# A minibinder against the Teladorsagia circumcincta MSP domain protein

Target sequence: MYIAGGIKLSASSLAWEPKKGQQVLKVTNNLKKKQAMKLKCSNNEMYKVNPVFAMLDVGKSLDIVISRTGGPVKPEKILVLTTPVGKSFFSKDYCTSFGNYNRF

Starting binder, 89 residues: SFEELLEIEKEFPDGFEKPEELRVYVDADPENLSESEQENIAMQYLKYVRYGVKGATLINKKTGKETYVNYAKNISFSIIKLKSKVKNQ

Here is the predicted structure of the unmutated complex.
């Protein structure tokens, strides 16, 4: 399960019948930092994704429930976005300070 | 790449009004922020990345000190395809 170098997904695609249903996508954080995660779907009327936002600790997995409401199946996509969080991310390596300087 | 992500994001409707930039008022300088504050800022960033926002400006509520955090440098993305199971198409 723990493979260096990334966010691991249990599948790269989910195949559906043209009916109501649910499937689970497992997301695993194999990165070296805790991640903030957001999921999006290209058709929110057809599919509901839960959760949409989550924190994912190093080496942990989360089950995402994707629910289909019904109707014909058209090609759609889910986008998984992640960005690092935690005290090491807010170190000087990722921040620029301007004192009391305002936006230009 | 961040530019590749922005093209992909056009396929994902989201309905929010485009901000000029992300500015967040915070209780402390970034090195002293609580983990929950840090998580909230990151979640706000992920909400607005589609508009080309590369980071967030954190404004210390007491001092007015501004600190820029560059989230775009380390953002990652993955795509899962949703497709038909029924017979050859």
């Amino acid at each position: 399960m723990y493979i260096a170098g990334g966010i691991k997904l249990s599948a790269s695609s989910l195949a559906w019948e043209p009916k109501k249903g649910q499937q689970v996508l497992k997301v695993t954080n194999n990165l070296k930092k805790k991640q903030a995660m957001k999921l999006k779907c290209s058709n929110n009327e057809m599919y509901k994704v839960n959760p949409v936002f989550a924190m994912l600790d190093v080496g942990k997995s989360l089950d995402i429930v994707i629910s289909r409401t019904g109707g014909p199946v058209k090609p759609e996509k889910i986008l998984v976005l992640t960005t690092p969080v935690g005290k090491s991310f807010f170190s000087k390596d990722y921040c620029t300070s301007f004192g009391n300087y305002n936006r230009f | 790449s961040f530019e590749e992500l922005l093209e992909i994001e056009k396929e994902f409707p989201d309905g929010f009004e485009k901000p000029e930039e992300l500015r967040v008022y915070v209780d402390a300088d970034p090195e002293n922020l609580s983990e929950s504050e840090q998580e909230n800022i990151a979640m706000q960033y992920l909400k607005y990345v589609r508009y080309g926002v590369k980071g967030a400006t954190l404004i210390n509520k007491k001092t007015g000190k501004e600190t820029y955090v560059n989230y775009a440098k380390n953002i990652s993305f993955s795509i899962i395809k949703l497709k038909s199971k029924v017979k050859n198409q």

The binder's fourth strand paired with target residues 12–16 on one side and 76–82 on the other, while its third strand ran along target Tyr94 and Thr96. Its first helix and the following loop covered target Lys40, Lys77 and Leu79, and its second helix lay across target Lys34, Phe53 and Met55.

Every structure and binding outcome here was computed, not measured. Each step modified the parent, the best design so far, and substitutions were carried forward only where stated.

## The fourth strand and second helix

The first step put threonine in place of binder Lys81, and predicted binding was essentially unchanged. Packing against target Ser13 was lost, but the backbone hydrogen bonds to target Ser12 and Leu14, which need no particular side chain, survived.

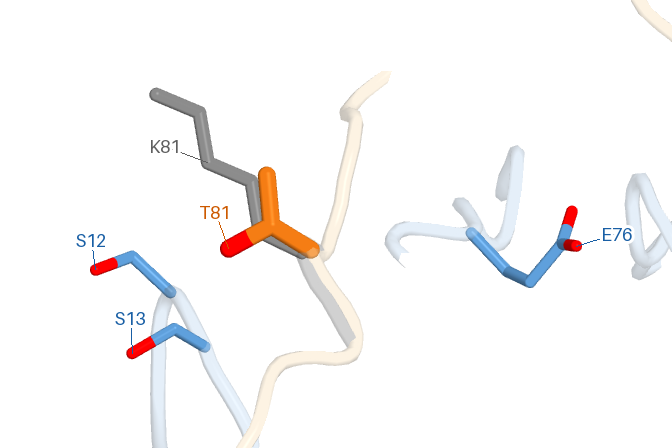
Threonine (orange) in place of binder Lys81 (gray), with target Ser12, Ser13 and Glu76 (blue). Only one of the repeated predictions is pictured each time, with dashes for its possible hydrogen bonds; the discussion ignores those that don't recur across predictions.

With glutamate in place of binder Ser76, predicted affinity held steady. The backbone hydrogen bond to target Thr82 persisted despite the added length and charge.

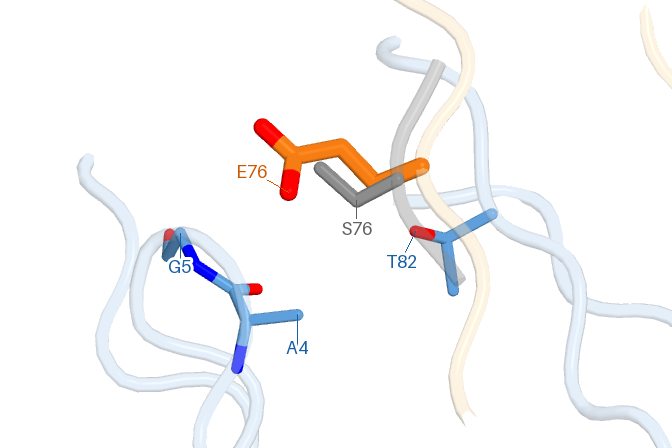
Glutamate in place of binder Ser76, with target Ala4, Gly5 and Thr82.

Glutamine in place of binder Lys47 made little difference to predicted binding. Lysine had grazed target Lys38, whereas the neutral glutamine rested against target Phe53, apparently an even trade.

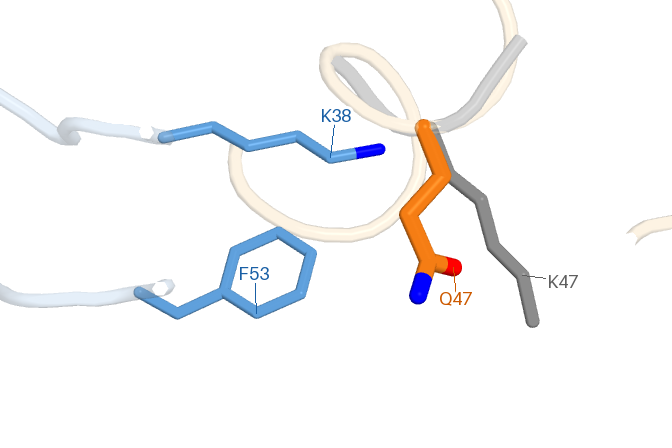
Glutamine in place of binder Lys47, with target Lys38 and Phe53.

## The strands and their surroundings

Tyrosine in place of binder Lys65 left predicted affinity level. Faint contacts with target Ser97 and Gly99 gave way to packing against target Asn100, and binder Tyr68 met target Phe98, without evident benefit.

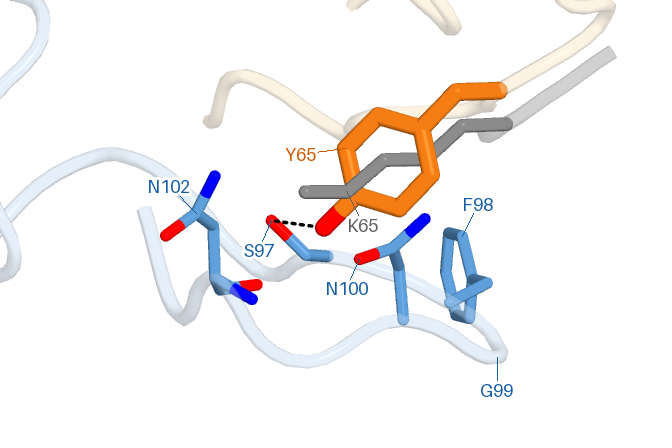
Tyrosine in place of binder Lys65, with target Ser97, Gly99 and Asn100.

Next came glutamine in place of binder Ala28 with threonine in place of Lys81, and predicted binding stayed similar. Position 28 had no stable target contact either way, and position 81 kept its backbone pairing.

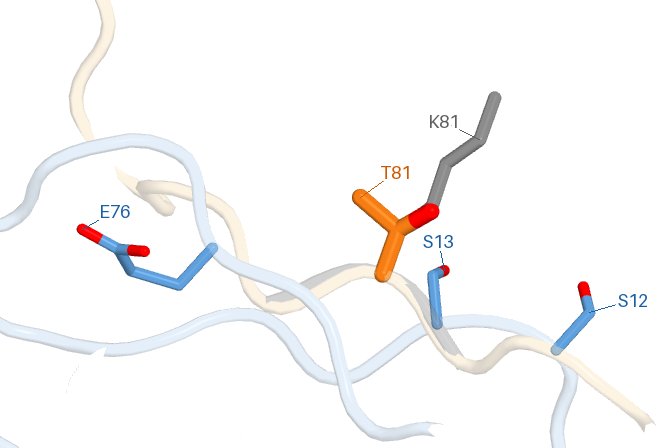
Threonine in place of binder Lys81, with target Ser12, Ser13 and Glu76.

Valine in place of binder Ile59, again with threonine in place of Lys81, was expected to bind about as well as the parent. Neither residue at 59 engaged the target. Threonine preserved the lysine's contacts, although binder Ile80 lost its packing against target Leu14.

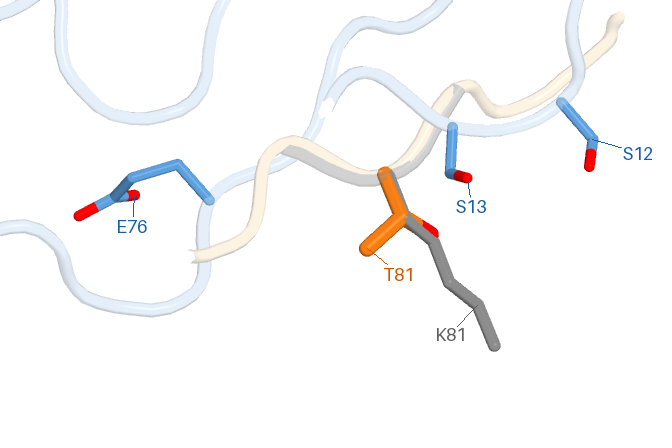
Threonine in place of binder Lys81, shown with target Ser12, Ser13 and Glu76.

Predicted affinity hardly moved with threonine in place of binder Glu31. Both side chains only brushed target Phe90, suggesting that this loop's negative charge mattered little there.

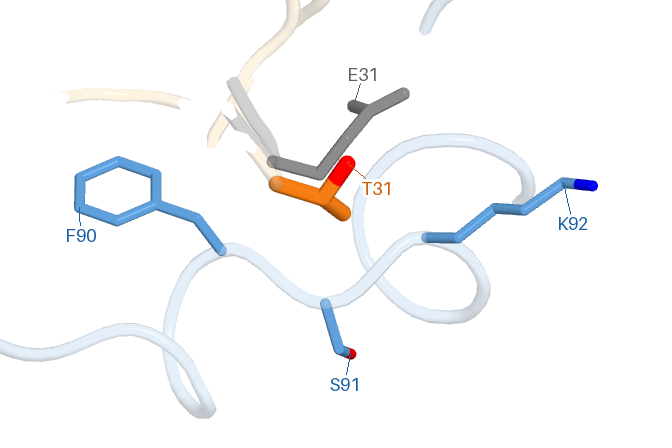
Threonine in place of binder Glu31, with target Phe90, Ser91 and Lys92.

Aspartate in place of binder Glu35 gave comparable predicted binding. The shorter acid lost the salt bridge to target Lys34, so that pairing appeared dispensable, perhaps because binder Glu39 bridged to the same lysine.

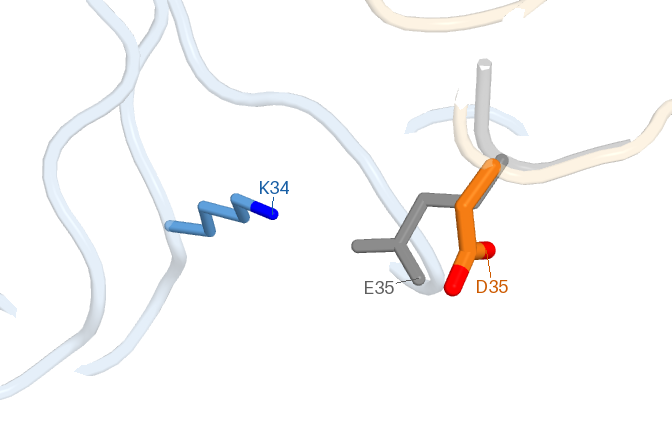
Aspartate in place of binder Glu35, with target Lys34.

Combining glutamine in place of binder Asn40 with threonine in place of Lys81 left predicted affinity much as before. Neither amide at 40 held a target contact. The backbone bonds at 81 remained, and binder Lys73 gained packing against target Tyr94.

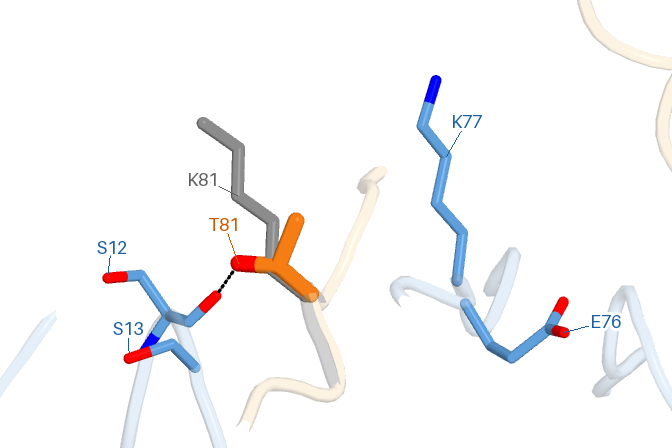
Threonine in place of binder Lys81, with target Ser12, Ser13, Glu76 and Lys77.

Valine in place of binder Ile8, together with isoleucine in place of Glu66, produced no clear change in predicted binding. Position 8 still skimmed target Leu79. Where glutamate had made only glancing contacts, the strand-favoring isoleucine formed a backbone hydrogen bond with target Phe98 and leaned on target Tyr101. Extending this pairing apparently added little overall.

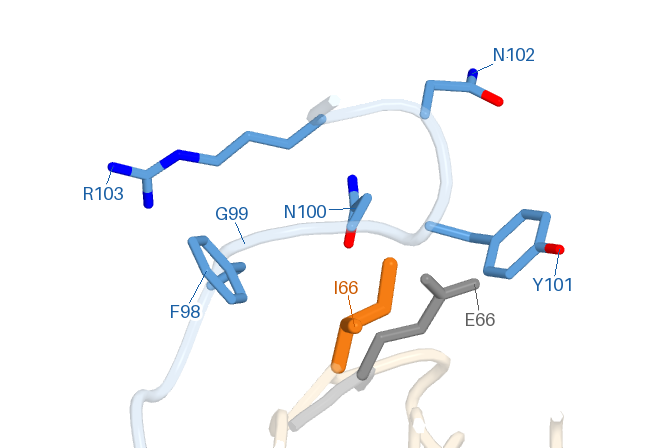
Isoleucine in place of binder Glu66, with target Phe98, Tyr101 and Arg103.

## The helices and the loop near target Lys40

With phenylalanine in place of binder Gly15 and threonine in place of Lys81, predicted binding was stronger, and both substitutions entered the parent. Threonine kept the lysine's contacts and had been neutral alone, which pointed to Phe15, by itself or in combination.

Yet neither residue at 15 had a steady target contact, so direct packing did not explain the gain. Replacing a flexible glycine may have restrained the loop. Elsewhere, binder Arg50 no longer sat close to the like-charged target Lys40, possibly easing repulsion, while binder Ile79 lost its packing against target Leu79.

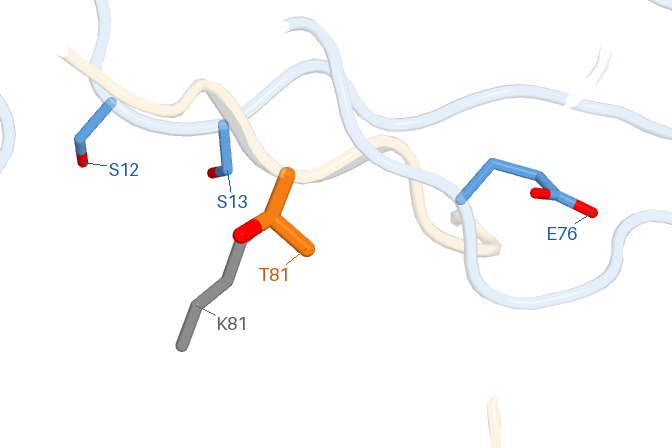
Threonine in place of binder Lys81, alongside target Ser12, Ser13 and Glu76.

Asparagine in place of binder Glu11 plus methionine in place of Glu39 was predicted to diminish binding. Position 11 gave up its salt bridge and packing with target Lys77, merely grazing target Ser42. Position 39 still lay against target Met55 but lost its bridge to target Lys34, and binder Met43 came off that methionine. Removing two acids from this lysine-rich face was a plausible cause, though their shares could not be separated.

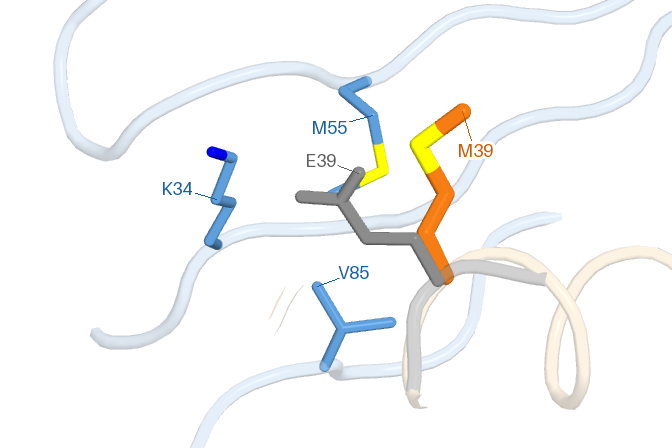
Methionine in place of binder Glu39, with target Lys34, Met55 and Val85.

## The fourth strand's tip and the loop near target Phe90

Leucine in place of binder Ser84 made predicted affinity fall sharply. Serine had rested on target Val73. In a shifted pose, leucine instead reached target Trp16, Tyr47, Glu76, Lys77 and Ile78, largely the site that binder Leu82 had occupied, and hydrogen-bonded to the Glu76 backbone. The larger hydrophobic residue may have pulled the strand out of register.

Binder Phe15 gained contacts with target Lys38 and Lys40, but binder Leu5 and Glu9 came off target Leu79, and Glu9 lost its salt bridge. A better-packed residue thus came with disruption far across the interface.

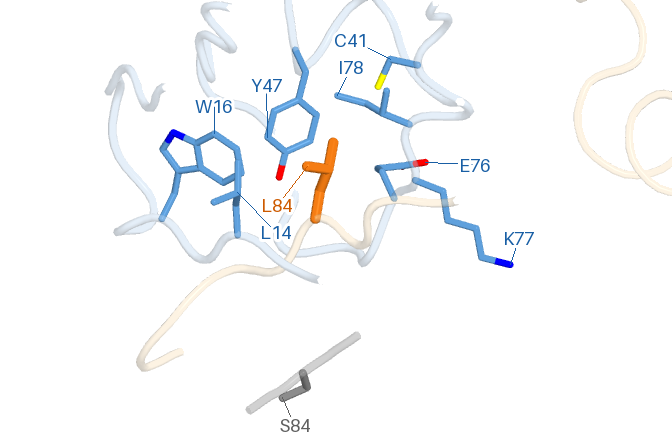
Leucine in place of binder Ser84, with the old binder overlaid on the new pose and target Trp16, Tyr47, Glu76 and Ile78.

Asparagine in place of binder Glu31 was neutral for predicted binding. Glutamate had no stable contact in this parent, and asparagine only brushed target Phe90 and Ser91, again suggesting a tolerant position.

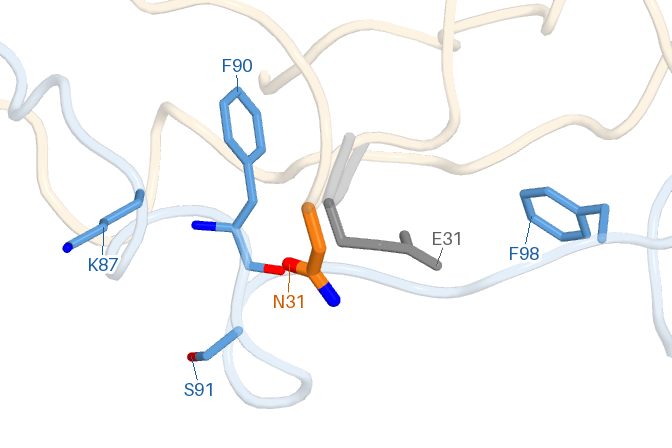
Asparagine in place of binder Glu31, with target Lys87, Phe90 and Ser91.

## Around target Ile78, Leu79 and Lys34

A design with glutamine in place of both binder Leu5 and Glu35 was expected to be a weaker binder. Position 5 lost its hydrophobic packing against target Leu79 and Leu81, position 35 lost its bridge to target Lys34, and binder Glu11 stopped packing against target Lys77. Since aspartate at 35 had shed the same bridge harmlessly, losing Leu5 was the likelier cause, although it was never tested alone.

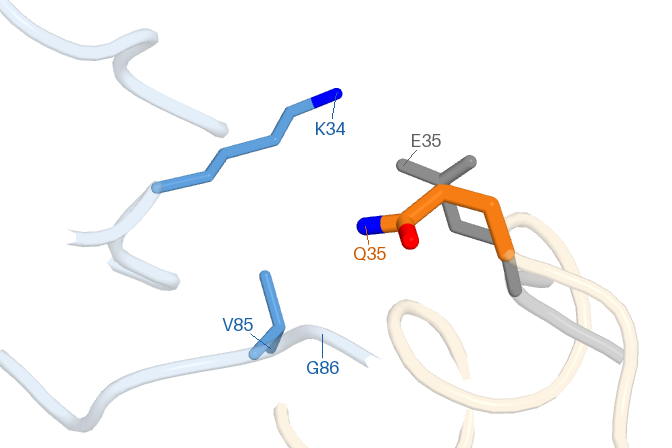
Glutamine in place of binder Glu35, with target Lys34, Val85 and Gly86.

Phenylalanine in place of binder Leu82 left predicted affinity about the same. It retained leucine's contacts with target Leu14, Tyr47, Glu76 and Ile78 and added target Trp16. The pocket seemed to accept the larger ring without rewarding it.

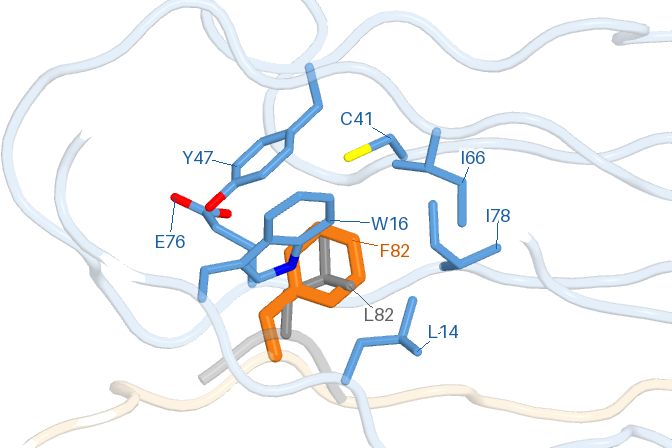
Phenylalanine in place of binder Leu82, with target Leu14, Trp16, Tyr47 and Ile78.

With leucine in place of binder Glu9, predicted affinity rose, and the substitution was kept. Packing against target Lys40 and Leu79 remained, while the salt bridge to Lys40 disappeared. Leucine probably better suited the greasy surface formed by Leu79 and the lysine's hydrocarbon stem, and binder Asp14 still paired with the lysine's charge. The gain came despite binder Glu11 and Phe12 losing packing around target Lys77 and Ile78.

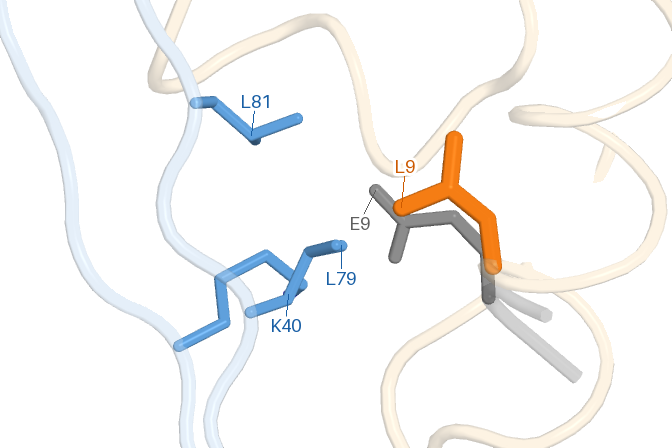
Leucine in place of binder Glu9, with target Lys40, Leu79 and Leu81.

## The whole interface

The best design carried Leu9, Phe15 and Thr81, and its predicted binding was far stronger than the starting design's, with a confidently modelled interface.

Final sequence: SFEELLEILKEFPDFFEKPEELRVYVDADPENLSESEQENIAMQYLKYVRYGVKGATLINKKTGKETYVNYAKNISFSIITLKSKVKNQ

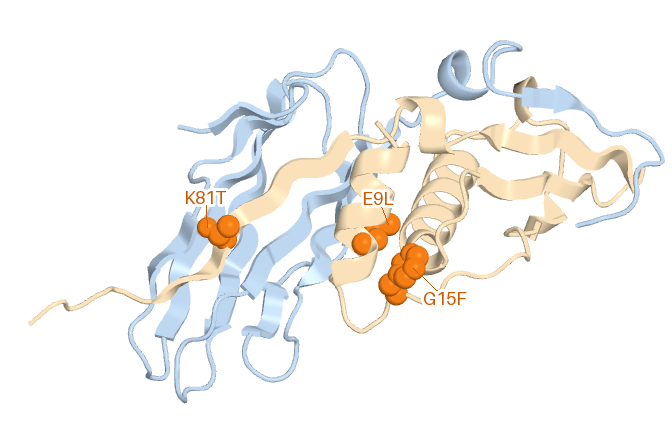
The final complex, with the target pale blue, the binder pale orange and the substituted side chains as orange spheres.

The predictions favored a fourth strand held in register by backbone pairing, with hydrophobic binder Ile80 and leucine or phenylalanine at 82 against target Leu14 and Ile78. They also favored nonpolar cover for target Leu79, supplied by binder Leu5, Leu9 and Phe12, and phenylalanine at binder position 15, tested only alongside Thr81. Binder Met43, Leu46, Val69 and Tyr71 provided further packing but were never varied.

Binder positions 31, 47, 65, 76 and 81 tolerated the substitutions tried. The predictions favored keeping acids facing the target's lysines at binder positions 11 and 39, at least as a pair. They argued against glutamine at both 5 and 35, and most strongly against a bulky hydrophobic residue such as leucine in place of the small Ser84.